# Nanobody edits against an Oscillatoriales RelE/ParE family toxin

The target is a type II toxin-antitoxin system RelE/ParE family toxin from Oscillatoriales.

Target sequence: MTRKNYLLTPTARRHLREAKAWSRARWGNELTKQYFHDLEKAAQFIALNHQKVPKRQELTGDTSLCLYPVREHYIVYEPLGEKLIAIAAFIRMGRDIPTLLSKHSVTLKEELTELRKSSLNEN

Starting nanobody, numbered sequentially along the chain: QLQLVESGGGLVQAGGSMRLSCAASGTGFILEMGWHRQAPGKQRELVAKIDIIRAKLDDSVKGRFTISRDNTKNTVYLQMNSLKVEDTAVYYCAAEVVNFPPDYYWGQGTQVTVSS

The two are predicted to dock like this:
């Protein structure tokens, strides 16, 4: 079927759109294609293995969100089930992650709450 | 790559209702999904889309059509109510993805025919 092992918050989707535009402007379509292929493979890997990988929660400030480095981004996520994660954000390396997450903490909490409800309900 | 499969089209009488579905399968982060339509002899036009924040509908279908998305299945739905003969068209699902050119993928289309 069409199921993926991850769900994206609206914030994560916006980050992907921004990163796509930036990458294409800098490196062109081919490198951008490979870059986001690698990010999606990492998202699937995290979903299947999150119980066994370092959570790095200390790097996300006051949140309980987990963080996984891939290429030039961090995937910020929380588990939703044994083989399912919610991706809260994609943040470029070199940014102040605790500050960015704190600045948007209310929005992220609301978005994650909606994803949790969506993953438990059929619609 | 990404494939989009539409379903739900067919023949319906004016004033009736119909629900279209589009399921996405394959690789790629999907940013936006939507519906376009093309009537005979006309250009393809946007009907509805649902992006990062909200749904947008063309003015000609506001109040009659609703678009919704099931994030767990990468599926988008178009609920069409109070159908008019001028809604007759081939309806195409479209999706914006991050992976490769083309940035947009299209389904093969499903015919909706509204009889008077």
């Amino acid at each position: 079927m069409t199921r993926k092992n991850y769900l994206l918050t609206p914030t994560a989707r916006r980050h992907l759109r921004e990163a796509k535009a930036w990458s294409r402007a800098r490196w062109g379509n081919e490198l951008t294609k490979q870059y986001f292929h690698d990010l999606e493979k990492a998202a699937q890997f995290i979903a299947l293995n999150h119980q066994k990988v370092p959570k790095r929660q200390e790097l996300t400030g006051d949140t309980s969100l987990c963080l996984y480095p891939v290429r030039e981004h961090y995937i910020v996520y929380e588990p939703l089930g044994e083989k399912l994660i919610a991706i809260a954000a994609f943040i470029r390396m070199g940014r102040d992650i605790p500050t960015l997450l704190s600045k948007h903490s209310v929005t992220l909490k609301e978005e994650l709450t909606e994803l949790r409800k969506s993953s438990l309900n059929e619609n | 790559q990404l494939q989009l499969v539409e379903s739900g089209g067919g023949l319906v009488q004016a004033g009736g209702s119909m629900r279209l579905s589009c399921a996405a399968s394959g690789t790629g982060f999907i940013l936006e999904m939507g519906w376009h339509r093309q009537a005979p002899g006309k250009q393809r036009e946007l009907v509805a889309k649902i992006d990062i924040i909200r749904a947008k509908l063309d003015d000609s279908v506001k109040g009659r059509f609703t678009i919704s998305r099931d994030n767990t299945k990468n599926t988008v739905y178009l609920q069409m109510n109070s159908l008019k003969v001028e809604d007759t068209a081939v309806y195409y699902c479209a999706a914006e993805v991050v992976n490769f050119p083309p940035d947009y993928y299209w389904g093969q289309g499903t015919q909706v025919t509204v009889s008077s």

All structures and binding effects here are computed rather than measured, and may be mistaken.

## Round 1: Thr27 to serine, Asn99 to leucine

How does the binder fare with serine in place of Thr27 in CDR1 and leucine in place of Asn99 in CDR3?

Result: It scores below the starting design, which remains the reference, meaning the best design so far. Thr27 only grazes target Lys4 and Glu40, and Asn99 brushes the helix around target Phe36. The variant cannot be placed reliably on the target, so the cause is unclear.

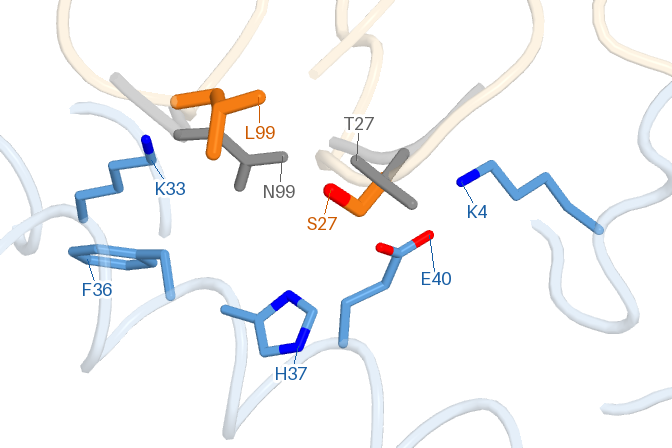
Leucine at 99 and serine at 27 near target Lys4, Phe36 and Glu40, with old side chains gray, new ones orange and target residues blue. Only one of the repeated predictions is pictured each time, with dashes for its possible hydrogen bonds; the description keeps to bonds found in a majority of the models.

## Round 2: Leu57 and Phe100 to tyrosine

What comes of tyrosine in place of both Leu57 in CDR2 and Phe100 in CDR3?

Result: The pair is predicted to improve binding and enters the reference. Position 57 has no lasting target contact before or after, either ring at 100 rests against target Lys33, and binder Lys73 loses a backbone hydrogen bond to target Thr2. These contacts do not explain the gain or single out either edit.

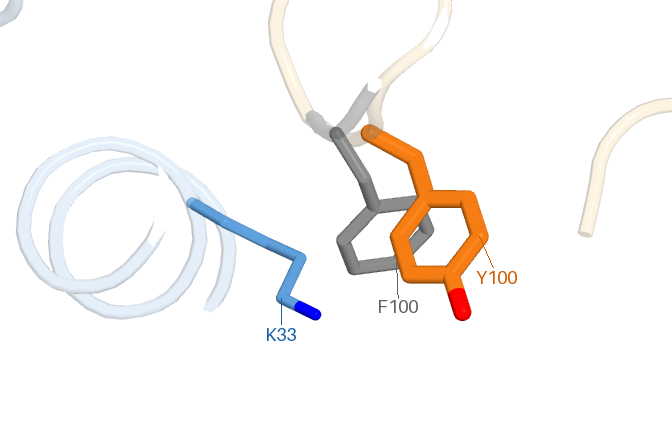
Tyrosine in place of Phe100, beside target Lys33.

## Round 3: Leu31 to phenylalanine, Tyr100 to glycine

What happens with phenylalanine in place of Leu31 in CDR1 and glycine in place of Tyr100 in CDR3?

Result: Computed binding goes down sharply. In the reference, Leu31 nestles against target Arg13, Leu16 and Arg17, and Tyr100 against Lys33. The variant has no dependable pose; crowding at 31 or a looser loop at 100 could be responsible.

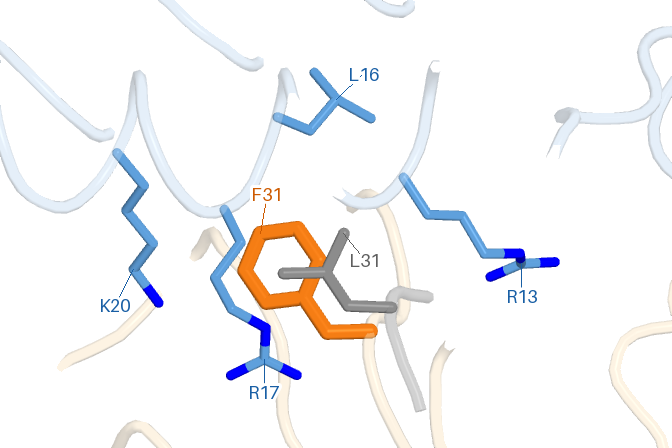
Phenylalanine in place of Leu31, with target Arg13, Leu16, Arg17 and Lys20.

## Round 4: Asp103 to asparagine

What does asparagine in place of Asp103 in CDR3 do?

Result: The variant is far less likely to bind, by the model. Asp103 forms salt bridges with target Lys20 and Arg24, a helical turn apart. Asparagine is similar in size but neutral, and no reliable pose emerges, suggesting that the charge matters.

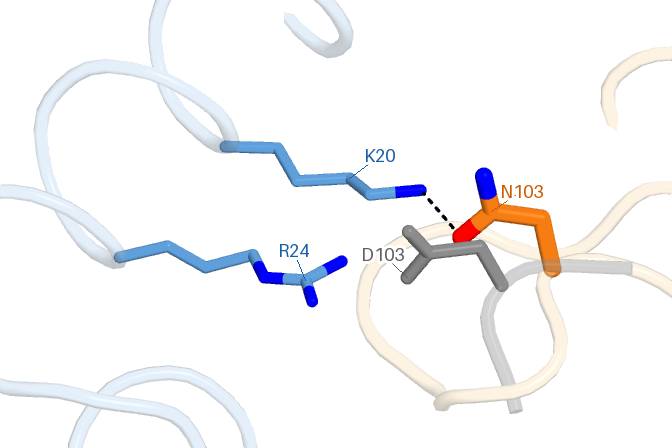
Asparagine in place of Asp103, with target Lys20 and Arg24.

## Round 5: Ile53 to valine

How does valine in place of Ile53 in CDR2 compare?

Result: Computed binding is about the same, and the reference keeps isoleucine. Both side chains touch target Pro10, so the extra carbon seems dispensable here.

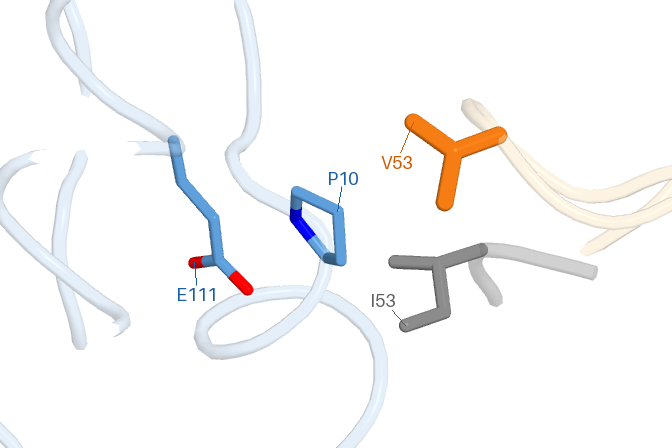
Valine in place of Ile53, with target Pro10 and Glu111.

## Round 6: Phe29 to valine, Pro101 to alanine

What follows from valine in place of Phe29 in CDR1 and alanine in place of Pro101 in CDR3?

Result: The design scores far below the reference. Phe29 sits in a largely hydrophobic pocket of target Tyr6, Leu8, Leu16, Leu39, Glu40 and Phe90, while Pro101 meets target Lys33. The variant's placement is uncertain. Valine may underfill the pocket and alanine may relax the loop, but their effects cannot be separated.

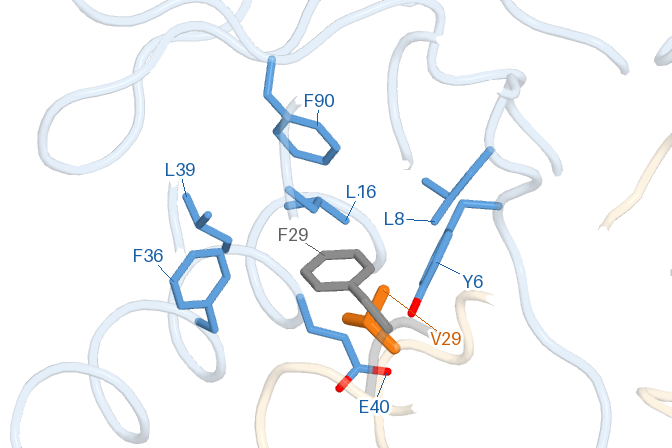
Valine in place of Phe29, among target Tyr6, Leu8, Leu16, Leu39 and Phe90.

## Round 7: Thr27 to glutamine

What is the effect of glutamine in place of Thr27 in CDR1?

Result: Predicted binding hardly moves, and threonine stays. The longer side chain reaches target His37 as well as Lys4 and Glu40, but only skims them, as might be expected at the edge of an interface.

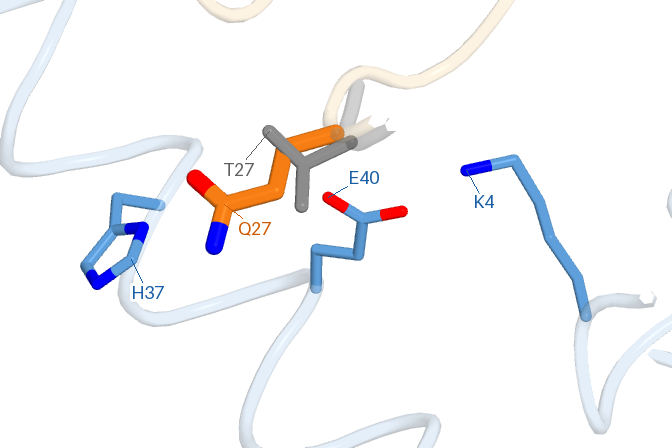
Glutamine in place of Thr27, with target Lys4, His37 and Glu40.

## Round 8: Ile52 to asparagine

How does the binder respond to asparagine in place of Ile52 in CDR2?

Result: It is expected to be a stronger binder and becomes the reference. Ile52 lies against target Pro10 and Arg14. Asn52 instead hydrogen bonds to the backbone of target Leu8, in a strand, and through its own backbone to Ser118.

Binder Glu32 and Asp51 also gain salt bridges with target Arg13, and binder Arg69 no longer holds its like charge close to that arginine. Better polar pairing plausibly outweighs the packing lost by framework Thr72.

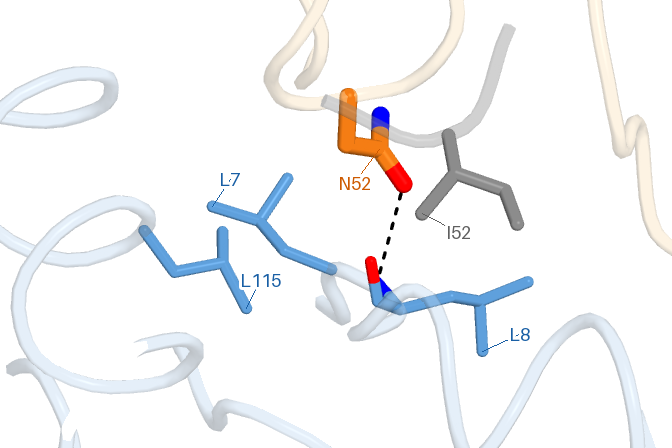
Asparagine in place of Ile52 near target Leu7, Leu8 and Leu115, with the old binder laid onto the new pose.

## Round 9: Pro102 to glutamate

What happens with glutamate in place of Pro102 in CDR3?

Result: Computed binding goes up, and the edit joins the reference. Proline has no steady target contact, whereas Glu102 makes a backbone hydrogen bond to target Lys20. Binder Asn99, Tyr100 and Pro101 gain backbone-mediated bonds to target Phe36, Lys20 and Arg24 respectively, though CDR1 gives up contacts with Glu40 and Phe36. Because the new bonds involve backbone, removing proline's constraint may matter more than adding charge.

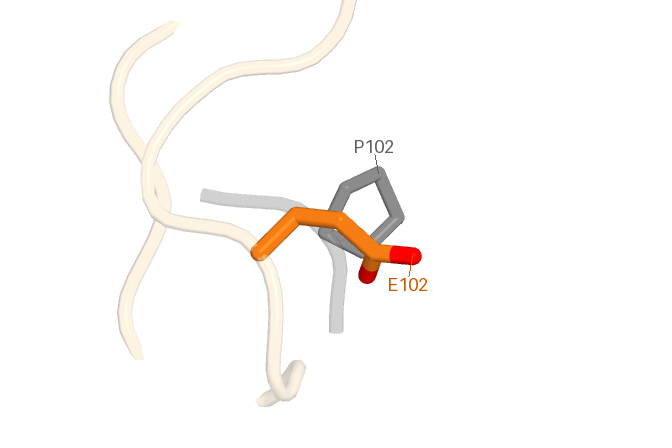
Glutamate in place of Pro102, with no target residue near enough to be drawn.

## Round 10: Gly28 to isoleucine, Leu31 to phenylalanine

What do isoleucine in place of Gly28 and phenylalanine in place of Leu31 do together in CDR1?

Result: They are predicted to impair binding greatly. Both positions keep their target partners, while Ile28 adds contacts with Tyr6 and Glu40, and Phe31 a backbone hydrogen bond to Arg13. However, binder Glu32, Asn52 and Ile53 each lose some packing, so the added bulk may unsettle the wider fit.

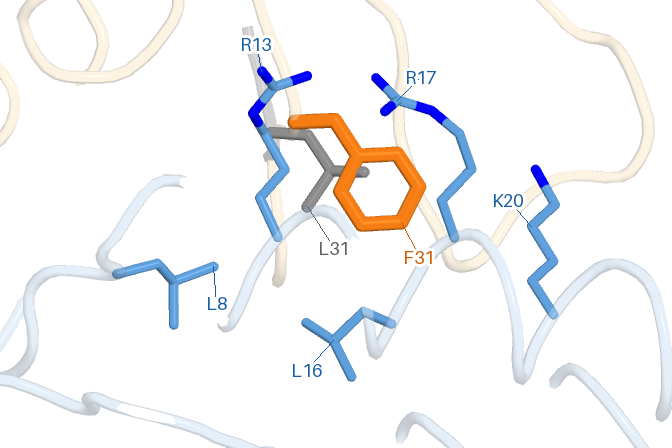
Phenylalanine in place of Leu31, with target Leu8, Arg13, Leu16 and Arg17.

## Round 11: Val98 to alanine

How does alanine in place of Val98 in CDR3 fare?

Result: The variant is expected to be a weaker binder. Valine touches both Lys20 and Phe36 of the target, while alanine, apparently too short, reaches only Phe36. Binder Glu32 also loses its salt bridge with target Arg13.

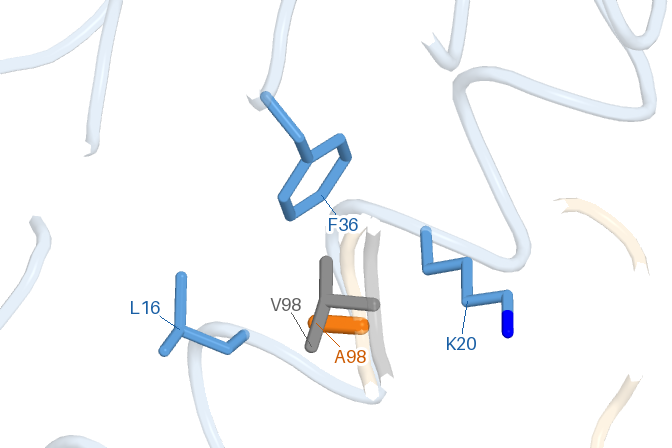
Alanine in place of Val98, with target Leu16, Lys20 and Phe36.

## Round 12: Glu32 to leucine

What comes of leucine in place of Glu32 in CDR1?

Result: It scores about level with the reference, which keeps glutamate. Leucine still leans on target Arg13 but cannot form the salt bridge. That bridge seems expendable, perhaps because binder Asp51 also pairs with Arg13.

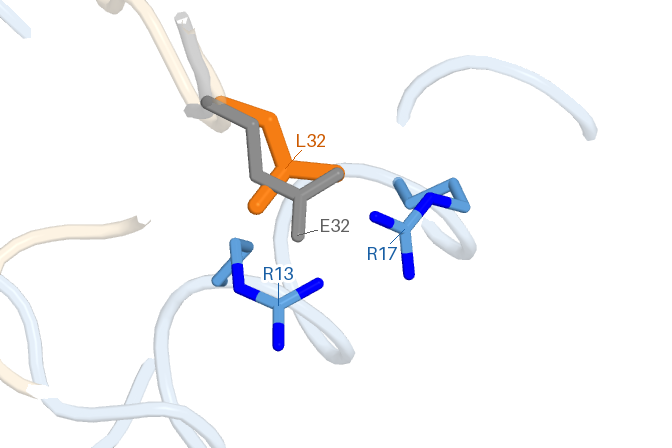
Leucine in place of Glu32, with target Arg13 and Arg17.

## Round 13: Phe29 to isoleucine

What does isoleucine in place of Phe29 in CDR1 do?

Result: Binding is less likely, by the model. Of the target pocket around the ring, isoleucine retains only Glu40. New contacts elsewhere, including a salt bridge from binder Arg54 to target Glu111, do not compensate. Hydrophobicity without the ring's reach appears insufficient.

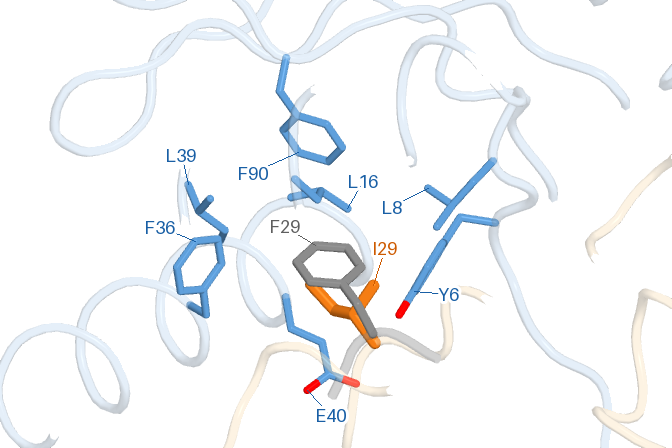
Isoleucine in place of Phe29, among target Tyr6, Leu16, Glu40 and Phe90.

## Round 14: Phe29 to tyrosine, Pro101 to leucine

How do tyrosine in place of Phe29 in CDR1 and leucine in place of Pro101 in CDR3 compare with the reference?

Result: The pair scores far below it. Tyrosine keeps the pocket contacts and adds hydrogen bonds to the backbone of target Leu39 and Glu40. Leu101 keeps proline's contacts with target Arg24 and Asn29, but binder Asn99 loses its bond to Phe36. Burying a hydroxyl or loosening CDR3 could be costly; the contacts do not settle which.

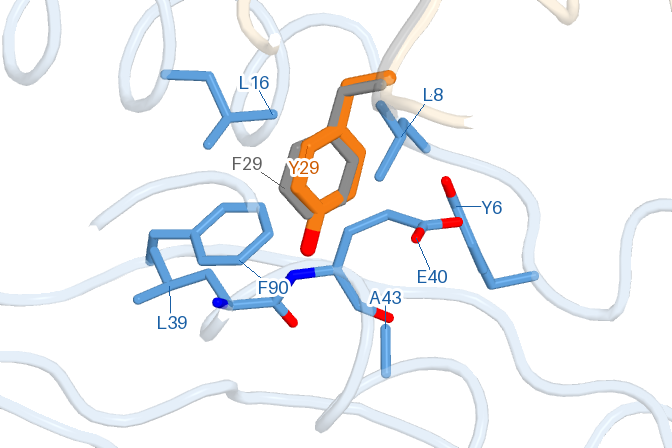
Tyrosine in place of Phe29, with target Leu39, Glu40, Ala43 and Phe90.

## Round 15: Phe29 to alanine

What is the effect of alanine in place of Phe29 in CDR1?

Result: Computed binding goes down steeply. Where the ring fills the pocket, alanine scarcely reaches target Tyr6 and Glu40. Binder Gly28 and Glu32 lose their bonds to target Lys4 and Arg13, and binder Arg69 approaches both positive residues. The ring therefore seems to anchor the surrounding interface too.

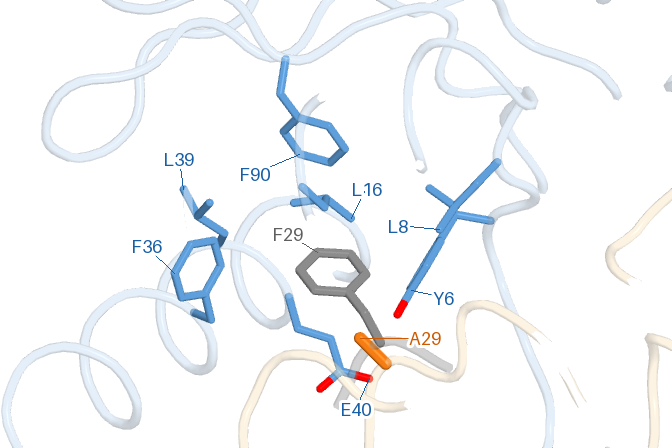
Alanine in place of Phe29, among target Tyr6, Leu8, Glu40 and Phe90.

## Round 16: Val98 to leucine

What follows from leucine in place of Val98 in CDR3?

Result: The edit is predicted to impair binding. Leucine keeps target Lys20 and Phe36 and adds Leu16, while binder Glu32 loses its packing against Arg13. The contacts offer little explanation, but since alanine also falls short, valine's size and shape may suit this spot.

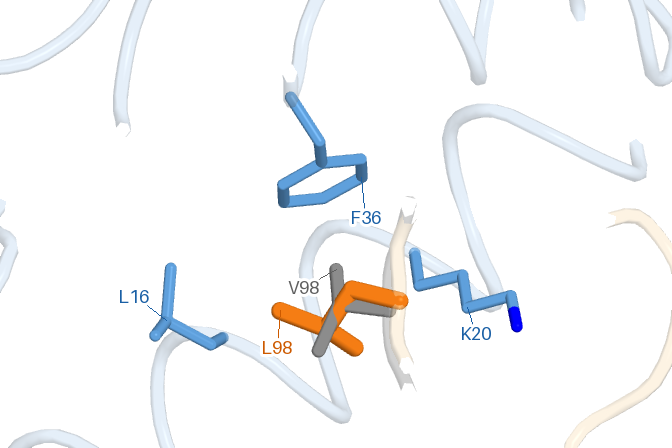
Leucine in place of Val98, with target Leu16, Lys20 and Phe36.

## Round 17: Gly28 to isoleucine

How does isoleucine in place of Gly28 in CDR1 fare on its own?

Result: It scores below the reference. The backbone hydrogen bond to target Lys4 survives, but binder Glu32 and Arg54 lose contact with target Arg13 and Pro10 respectively, perhaps because the loops shift. The drop is smaller than in round 10, suggesting that Phe31 adds to the cost there.

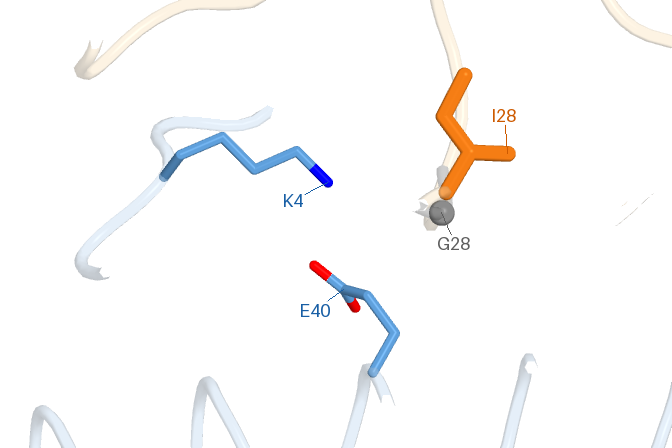
Isoleucine in place of Gly28, with target Lys4 and Glu40.

## Which design ranks highest?

The reference from round 9 does, carrying Asn52, Tyr57, Tyr100 and Glu102. It scores far above the starting design, and its interface is modelled with confidence.

Final sequence: QLQLVESGGGLVQAGGSMRLSCAASGTGFILEMGWHRQAPGKQRELVAKIDNIRAKYDDSVKGRFTISRDNTKNTVYLQMNSLKVEDTAVYYCAAEVVNYPEDYYWGQGTQVTVSS

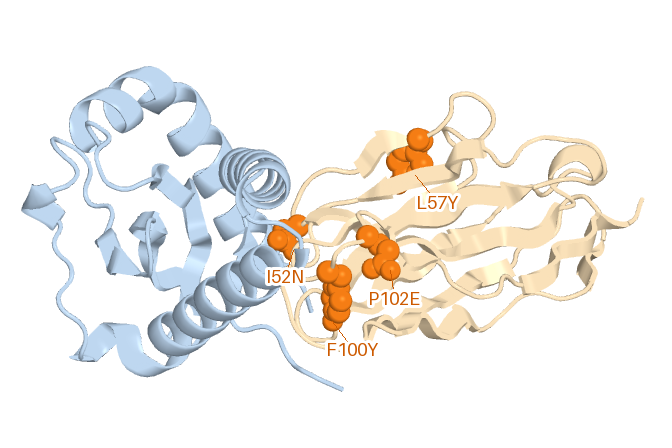
The whole final complex, with the target pale blue, the binder pale orange and side chains that differ from the start as orange spheres.

## What does this target want from a binder?

In CDR1, the predictions favor phenylalanine at 29 for the target's hydrophobic pocket, with glycine at 28 and leucine at 31. In CDR2, they favor asparagine at 52, bonded to the backbone of target Leu8. In CDR3, they favor valine at 98 against target Lys20 and Phe36, and glutamate over proline at 102. Tyrosines at 57 and 100 are supported only as a pair.

The target's positively charged helix is met by acidic binder residues: Glu32 and Asp51 at Arg13, Glu96 at Arg17, and Asp103 at Lys20 and Arg24. The charge at 103 appears critical, whereas leucine at 32 is tolerated, as are glutamine at 27 and valine at 53.

The predictions argue against shrinking binder Phe29, neutralizing Asp103, resizing Val98 or adding bulk at 28 and probably 31, even when a larger side chain makes new contacts.